Researcher: The target is a phage-related protein from Enterobacterales, possibly one domain of it: MVIKDIDWRGSSLKDLRDFPTDARKRAGYELEQIQHGLPPTQWKSVSDWGAGVVEIKLDVFAGTFRVIYLAKFDEAIYILHCFAKKKQQTSPKDISIIKSRYAQIVRERHRRENEKGCY

The starting binder is a nanobody: QVQLQESGGGLVQAGGSLRLSCAASGYTVSTFANAWYRQAPGKEREFVAAIFIDGGTGYADSVKGRFTISRDNAKNTVYLQMNSLKPEDTAVYYCAAFREERGKDDDYWGQGTQVTVSS

Predicted starting complex, target first:
């Protein structure tokens, strides 16, 4: 069994650590599931924000929270954004963060492939 | 020294149209997410429309089909075309820009432009 490492983008780790305790514990459980190749308990594909991007739904006593991740690449599980959801729709600022970090990952991967070359 | 300046507001009869402009300086509009918000007296500021770095757009349900966000990279300007205006659209309209770069989030706001829709 191969357990994927987590690559925390931008402030995503700090943002998750700032969740209330119940949300943070639930997020830890879901991330462990994903690291072992299992789906999260409640999730939604959000491909409009990036191909293969997934939203983990964390609805706990303290509120409504989301963890946005990308696991389609073999090297890591990328955590793009962690936030409290205040309205039914995801805010444009949260969407812009997700799209920006997705684009950064894709750009970095292309740079790494060019530096290594083919063989 | 990001600066945003709205223009194009005014008084218009219900059913009419206006085009708001947001002239940007200190950044290239295509490298940020750009959005329009509005605030009516006694109400909280609400999302209206956004255009993201990948060119994707989003709209509040109350304006879908009536408003269109766009940008002109040559003029470094973001637009909001507002058609079929209703008295409920009366508000101060604000232009916003959102940047995420290497874990640093920056929000920039314009001063606002008044739109008044008479019945």
């Amino acid at each position: 069994m191969v357990i994927k490492d987590i690559d925390w983008r931008g402030s995503s780790l700090k943002d998750l650590r700032d969740f209330p305790t119940d949300a943070r514990k639930r997020a830890g459980y879901e991330l462990e599931q994903i690291q072992h190749g299992l789906p999260p308990t409640q999730w939604k594909s959000v491909s409009d924000w990036g191909a293969g991007v997934v939203e983990i739904k964390l609805d706990v006593f303290a509120g409504t929270f989301r963890v946005i991740y990308l696991a389609k690449f073999d090297e890591a599980i990328y955590i793009l954004h962690c936030f409290a959801k205040k309205k039914q729709q995801t805010s444009p600022k949260d969407i812009s963060i997700i799209k920006s970090r997705y684009a950064q990952i894709v750009r970095e991967r292309h740079r790494r492939e060019n530096e290594k070359g083919c063989y | 020294q990001v600066q945003l300046q709205e223009s194009g507001g005014g008084l218009v009869q219900a059913g009419g149209s206006l085009r708001l402009s947001c002239a940007a300086s200190g950044y290239t509009v295509s490298t940020f997410a750009n959005a329009w918000y509005r605030q009516a007296p006694g109400k909280e500021r609400e999302f209206v429309a956004a255009i993201f770095i990948d060119g994707g757009t989003g709209y509040a349900d109350s304006v879908k089909g009536r408003f269109t966000i766009s940008r002109d990279n040559a003029k470094n300007t973001v637009y909001l075309q507002m058609n079929s205006l209703k008295p409920e659209d009366t508000a101060v309209y604000y232009c916003a820009a959102f940047r995420e770069e290497r874990g640093k989030d920056d929000d920039y706001w314009g001063q606002g432009t008044q739109v008044t829709v008479s019945s």

How does it sit on the target?

Modeller: Every structure and outcome here is computed rather than measured. Numbering runs sequentially along each chain, without an antibody scheme.

The nanobody lies against a positively charged helical stretch. Its framework Phe47 meets target Pro92. In CDR2, Phe52 covers target Pro92, Ile95, Ser96 and Lys99, while Asp54 forms a salt bridge with that lysine. In CDR3, Phe98 rests on target Lys93 and Asp105 on target Ile97, while Glu100 and Asp107 pair with target Arg101 and Lys93, respectively.

Researcher: Taking that as the parent, what does p.Asp54Thr + p.Asp105Phe do?

Modeller: It gives a large predicted loss. The binder gives up the charge facing target Lys99 and puts a bulky ring where aspartate met target Ile97. The candidate cannot be placed reliably, and neither change can be singled out.

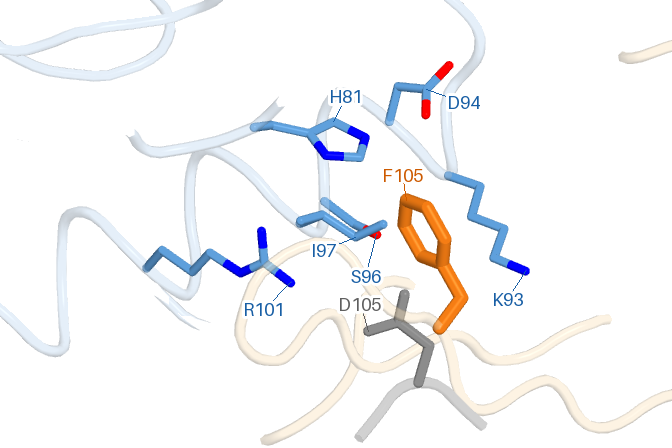
Binder change p.Asp105Phe is overlaid on the parent's pose, old side chain gray and new orange, with target residues including Lys93, Ile97 and Arg101 blue. Dashes in these pictures mark polar contacts in a single prediction; a bond that most other predictions lack is treated as absent in the text.

Researcher: What about p.Glu100His in CDR3?

Modeller: The predicted effect is negative. Glutamate touches target Ile97, pairs with Arg101 and hydrogen-bonds to Ser100 and Gln104. Histidine instead lies against target Lys93, Ser96 and Ile97, with a hydrogen bond to Ser96 that apparently does not make up the difference.

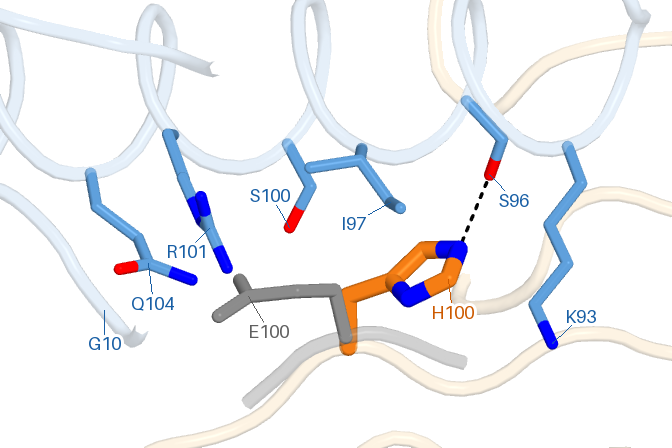
Binder change p.Glu100His is shown with target Ser96, Ile97 and Arg101.

Researcher: And p.Asp54Asn + p.Glu100Arg + p.Asp107Arg?

Modeller: That is expected to reduce affinity sharply. The acids paired with target Lys99, Arg101 and Lys93 all disappear, and no dependable pose emerges. The basic helix may also repel the incoming arginines.

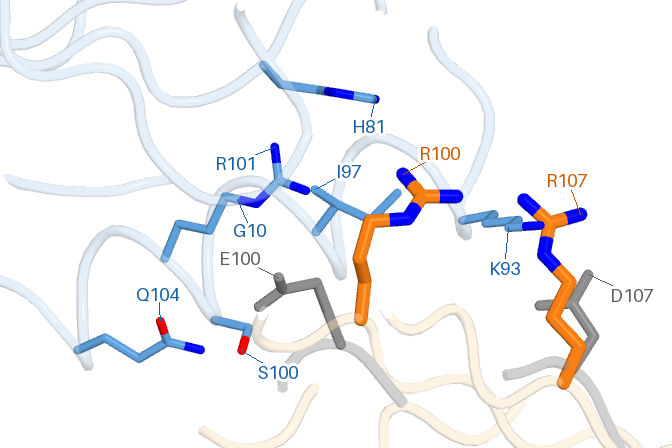
Binder changes p.Glu100Arg + p.Asp107Arg are overlaid on the parent's pose near target Lys93 and Arg101.

Researcher: How does p.Ala33Ser in CDR1 fare?

Modeller: It brings a predicted gain and becomes the parent. Alanine only grazes target Ser96, whereas serine hydrogen-bonds to it. The added hydroxyl seems to supply a polar partner with little extra bulk.

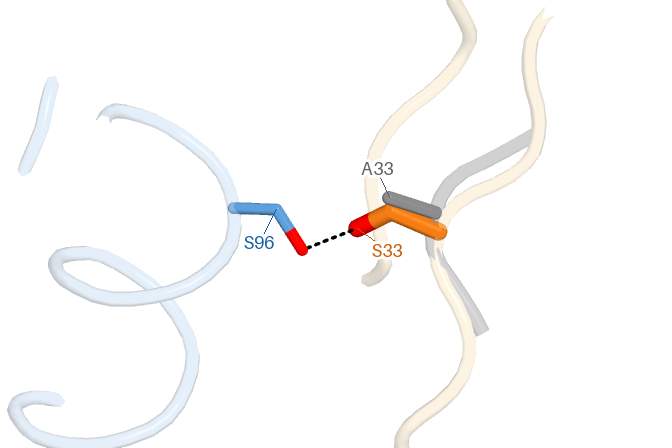
Binder change p.Ala33Ser appears beside target Ser96.

Researcher: What follows from p.Thr31Glu + p.Glu100Phe + p.Asp105Leu?

Modeller: The modelled interaction gets much weaker, and the placement is uncertain. In the parent, CDR1 Thr31 has no lasting contact, Glu100 pairs with target Arg101, and Asp105 touches target Lys93 and Ile97. Making both acids hydrophobic plausibly suits this charged surface poorly.

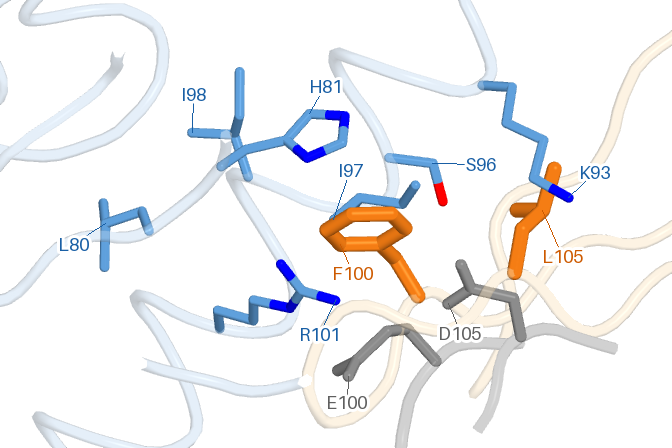
Binder changes p.Glu100Phe + p.Asp105Leu are overlaid on the parent's pose near target Lys93, Ile97 and Arg101.

Researcher: And p.Thr31Ser + p.Asp54Glu + p.Gly56Arg?

Modeller: This is computed to be strongly unfavorable, with no trustworthy pose. Binder position 31 has no steady contact to lose. In CDR2, a longer acid might misalign the bridge to target Lys99, and arginine brings positive charge where glycine skimmed that lysine.

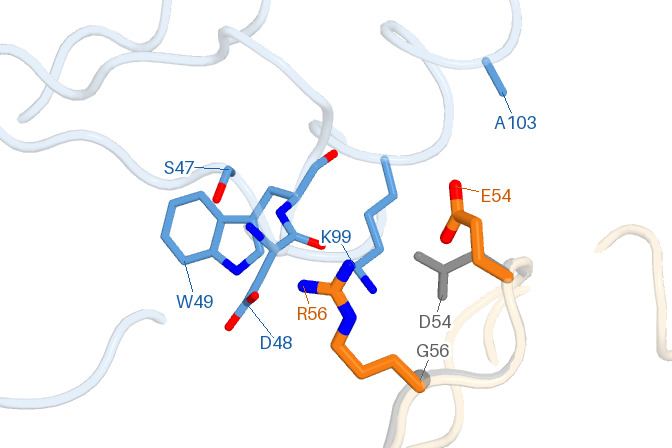
Binder changes p.Asp54Glu + p.Gly56Arg are overlaid on the parent's pose near target Asp48, Trp49 and Lys99.

Researcher: What does p.Phe52Ala + p.Ile53Tyr + p.Gly103Asn do?

Modeller: The predicted loss is large. Alanine removes the ring spanning target Pro92, Ile95, Ser96 and Lys99, a plausible cost. However, binder Ile53 also meets target Lys99 and Ser100, and CDR3 Gly103 brushes target Gly10 and Ser11. The new contacts are unresolved, so the cause stays open.

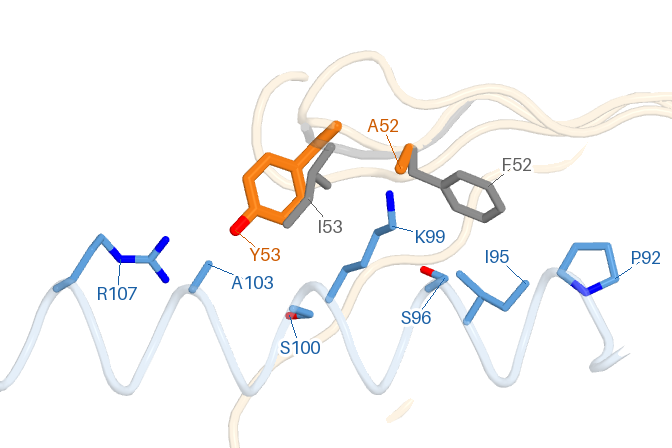
Binder changes p.Phe52Ala + p.Ile53Tyr are overlaid on the parent's pose near target Pro92, Ile95, Lys99 and Ser100.

Researcher: What about p.Glu100Asn + p.Arg102Gly, both in CDR3?

Modeller: The pair is expected to enhance affinity and is carried forward. Asparagine keeps contact with target Ile97 and the backbone hydrogen bond to Ser100, and adds a hydrogen bond to target Ser96. It loses the salt bridge to target Arg101, but binder Asp105 takes that over. Neither residue at binder position 102 makes steady contact.

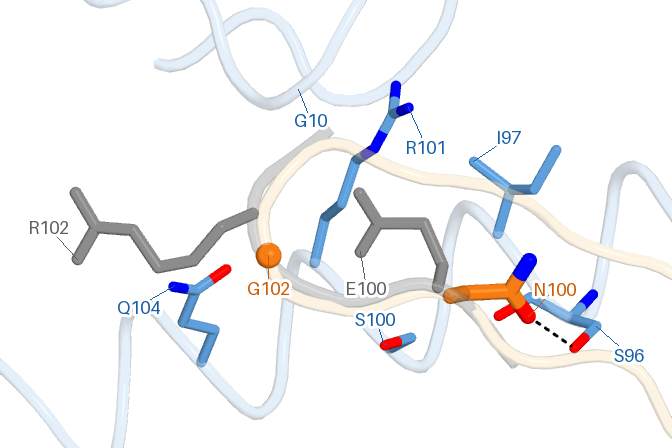
Binder changes p.Glu100Asn + p.Arg102Gly are shown with target Ser96, Ile97, Ser100 and Arg101.

Researcher: And p.Phe52Trp + p.Ile53Gln + p.Asn100Leu?

Modeller: The predicted effect is strongly negative, leaving no reliable arrangement. Tryptophan may crowd the site around target Pro92 and Ile95, glutamine replaces the isoleucine against target Ser100, and leucine's side chain cannot hydrogen-bond to target Ser96. Their separate costs are unknown.

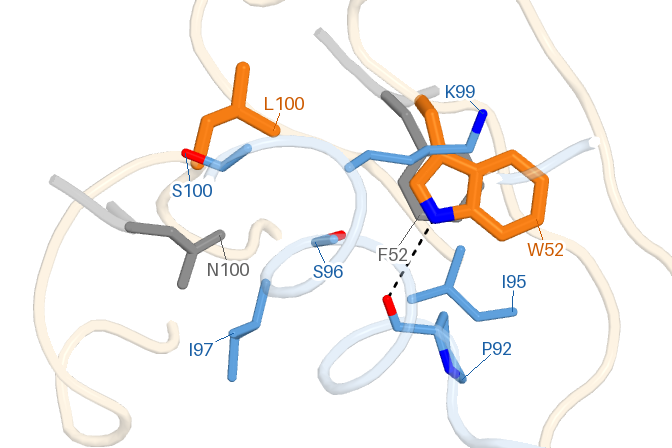
Binder changes p.Phe52Trp + p.Asn100Leu appear with target Pro92, Ile95, Ser96 and Ser100.

Researcher: What happens with p.Gly102Arg alone?

Modeller: The modelled interaction gets weaker. Neither residue holds onto the target, yet binder Phe98 loses its contact with target Ser96. Glycine therefore seems to help indirectly, perhaps through loop shape or by keeping positive charge away from a basic surface.

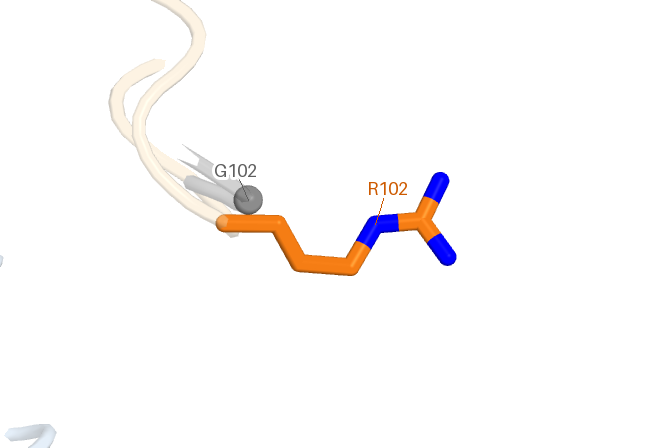
Binder change p.Gly102Arg is shown with no target residue near enough to draw.

Researcher: How does p.Ala50Val + p.Asp105Pro fare?

Modeller: It is expected to reduce affinity greatly. In CDR2, valine presses on target Pro92, which alanine only grazed, but binder Phe52 loses that contact. Proline still meets target Ile97 but cannot pair with Arg101. A new hydrogen bond from binder Asn100 to the target Ser96 backbone apparently fails to compensate.

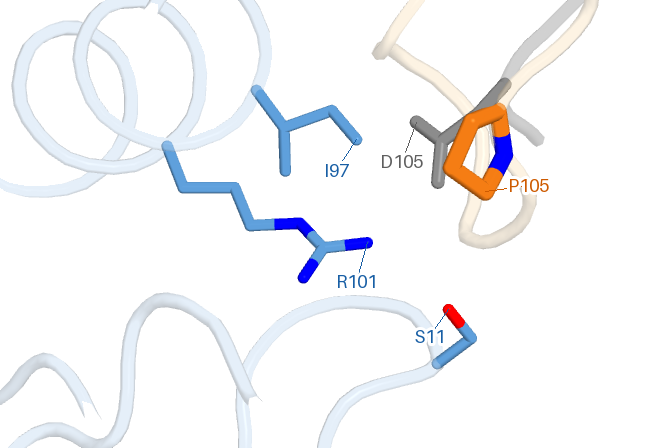
Binder change p.Asp105Pro appears with target Ser11, Ile97 and Arg101.

Researcher: What about p.Ala35Ile + p.Ile53Arg?

Modeller: A large predicted loss follows, with no settled pose. CDR1 Ala35 has no steady contact in the parent, while CDR2 Ile53 rests on target Ser100. Added bulk or positive charge could interfere, but this pair does not separate them.

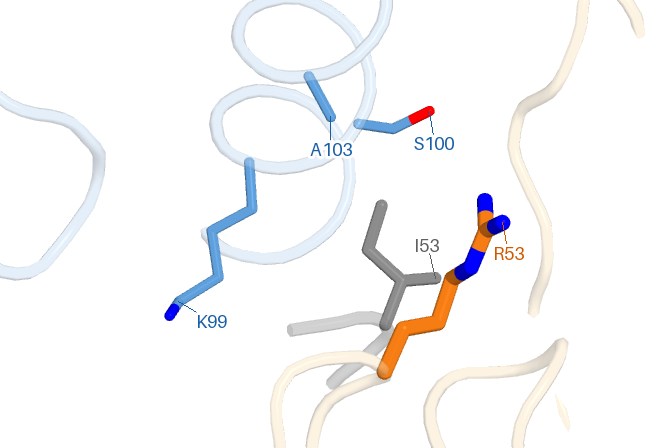
Binder change p.Ile53Arg is shown with target Lys99, Ser100 and Ala103.

Researcher: And p.Ala35Ile + p.Ile53Arg + p.Asn100Glu?

Modeller: This is computed to be favorable and becomes the parent. The pose shifts: binder Ile35 reaches target Pro92, and Arg53 only skims target Ser100. Glu100 gives up asparagine's hydrogen bonds, stays against target Ile97 and pairs with Arg101. Binder Tyr59 gains a backbone hydrogen bond to target Gln89, and Phe98 reaches target Ile97. Meanwhile, binder Asp105 leaves target Ile97 and Arg101, and Asp107 keeps only its salt bridge to target Lys93.

Only Glu100 distinguishes this from the previous candidate, so it is decisive in this background, perhaps by anchoring the shifted pose.

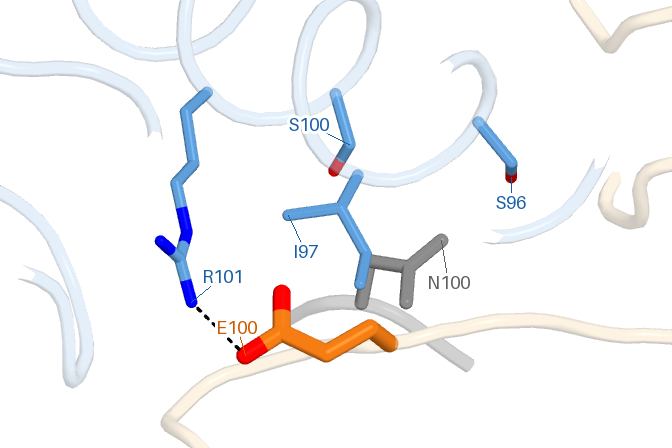
Binder change p.Asn100Glu appears with target Ser96, Ile97, Ser100 and Arg101.

Researcher: What does p.Glu100Phe do here?

Modeller: The modelled interaction becomes far weaker, and the binder has no clear placement. A ring could in principle cover target Ile97, but it cannot replace the salt bridge to target Arg101, which is probably the main cost.

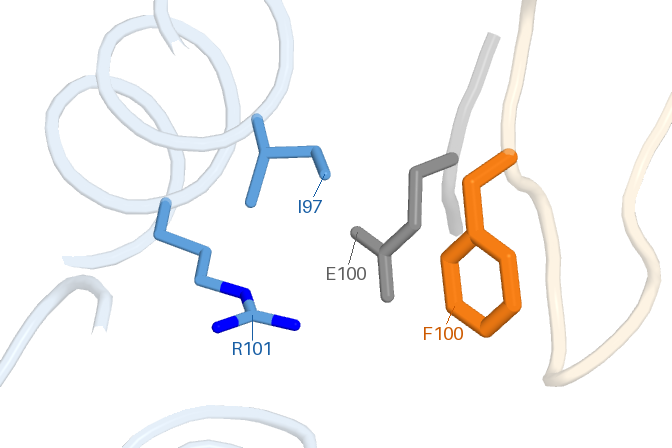
Binder change p.Glu100Phe is overlaid on the parent's pose beside target Ile97 and Arg101.

Researcher: And p.Ile35Ala + p.Glu100Asn?

Modeller: The predicted effect is strongly negative, with an uncertain pose. The binder loses both the bulk against target Pro92 and the charge facing target Arg101. This candidate differs from the earlier Asn100 parent only by Arg53, suggesting that this arginine is poorly tolerated without its accompanying changes.

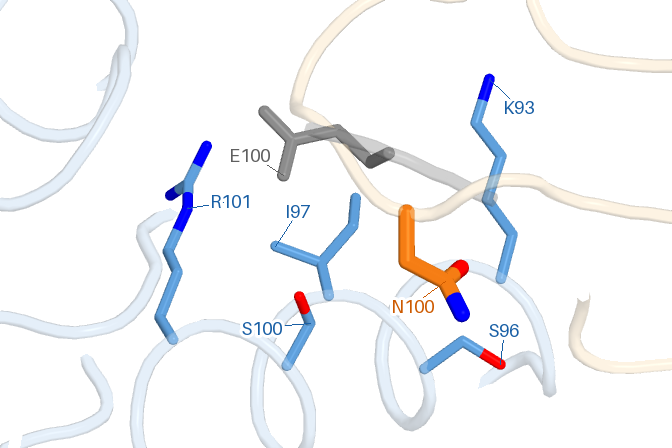
Binder change p.Glu100Asn is shown with target Ser96, Ile97 and Arg101.

Researcher: What about p.Phe98Ser in CDR3?

Modeller: It gives a large predicted loss. Phenylalanine lies across target Lys93, Ser96 and Ile97. Small, polar serine probably cannot cover that surface, and no convincing pose remains.

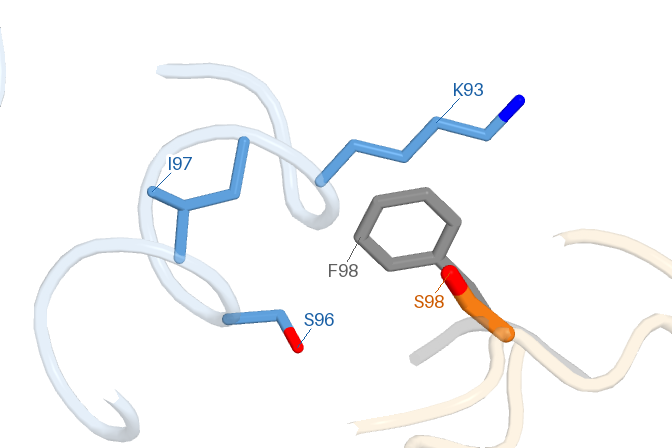
Binder change p.Phe98Ser is overlaid on the parent's pose beside target Lys93, Ser96 and Ile97.

Researcher: And p.Phe98Met?

Modeller: That too is computed to be strongly unfavorable, without a dependable placement. Methionine is sizeable and hydrophobic, so the patch at target Lys93, Ser96 and Ile97 seems to prefer the flat, rigid shape of the ring.

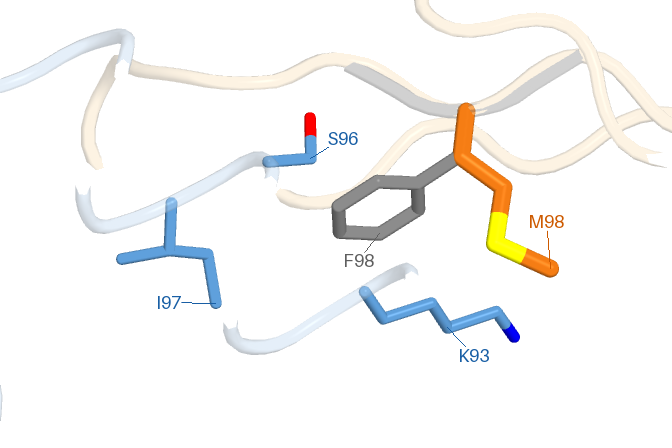
Binder change p.Phe98Met is overlaid on the parent's pose beside target Lys93, Ser96 and Ile97.

Researcher: How does p.Ser33Thr fare?

Modeller: Predicted affinity is essentially unchanged, so the parent keeps serine. Threonine preserves the hydrogen bond to target Ser96 and adds some packing there. The shared hydroxyl appears to matter more than the extra methyl.

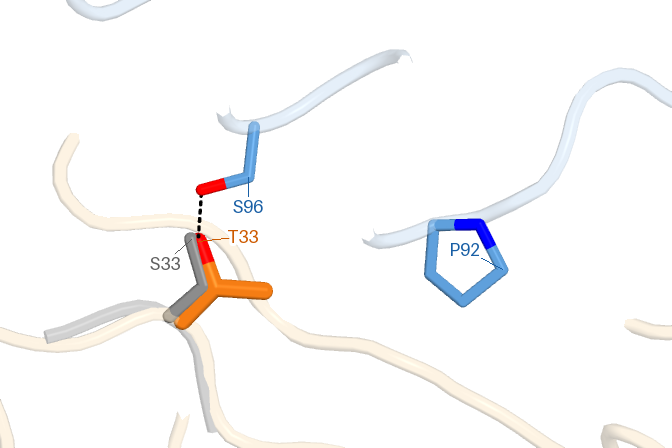
Binder change p.Ser33Thr appears with target Pro92 and Ser96.

Researcher: What about p.Ile35Ala + p.Glu100Asp + p.Asp107Ala?

Modeller: That is expected to reduce affinity sharply, and the pose is unresolved. The alanines remove the bulk against target Pro92 and the acid paired with target Lys93. Aspartate keeps glutamate's charge but may be too short to reach target Arg101. Any of these could contribute.

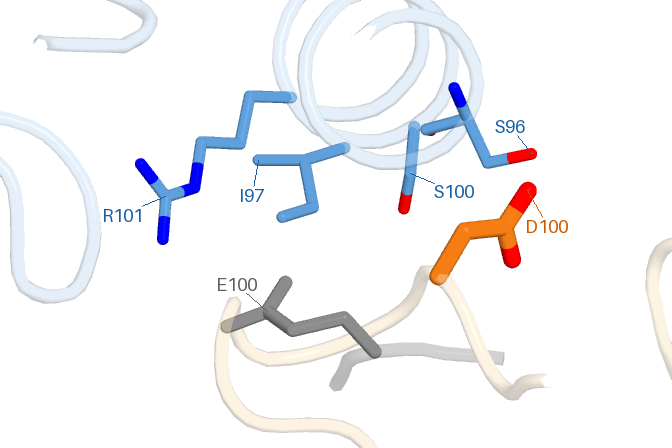
Binder change p.Glu100Asp is shown with target Ser96, Ile97, Ser100 and Arg101.

Researcher: Which design ranks best overall?

Modeller: The one carrying p.Ala33Ser + p.Ala35Ile + p.Ile53Arg + p.Arg102Gly, with a confidently modelled interface and a large predicted gain over the start: QVQLQESGGGLVQAGGSLRLSCAASGYTVSTFSNIWYRQAPGKEREFVAAIFRDGGTGYADSVKGRFTISRDNAKNTVYLQMNSLKPEDTAVYYCAAFREEGGKDDDYWGQGTQVTVSS

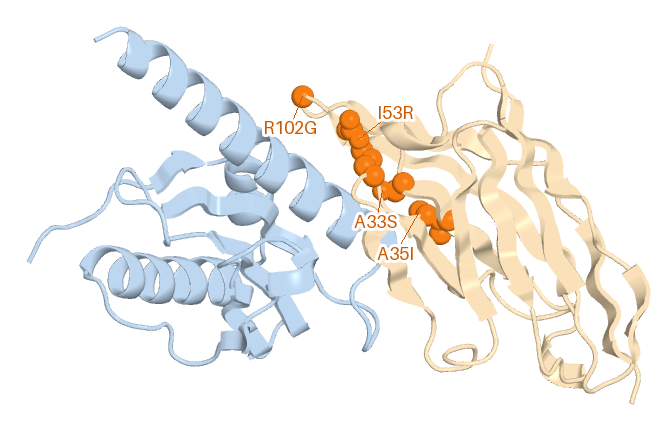
The whole final complex shows the target pale blue and the binder pale orange, with side chains that differ from the start as orange spheres.

Researcher: What does this target want from a binder?

Modeller: The predictions favor hydrophobic packing along the helix, with acids meeting its positive charges. Binder Ile35, Phe47 and Phe52 gather around target Pro92, while Phe98 covers target Lys93, Ser96 and Ile97. Binder Asp54, Glu100 and Asp107 pair with target Lys99, Arg101 and Lys93, respectively. A small hydroxyl side chain at binder position 33 suits target Ser96, Tyr59 adds a backbone hydrogen bond to target Gln89, and glycine is preferred to arginine at binder position 102.

Single changes support the choices at binder positions 33, 98, 100 and 102, while the rest depend on contacts and combined changes. The predictions argue against replacing the binder's Phe98 ring, putting a bulky hydrophobic residue at its position 100, or leaving target Arg101 without an acidic partner.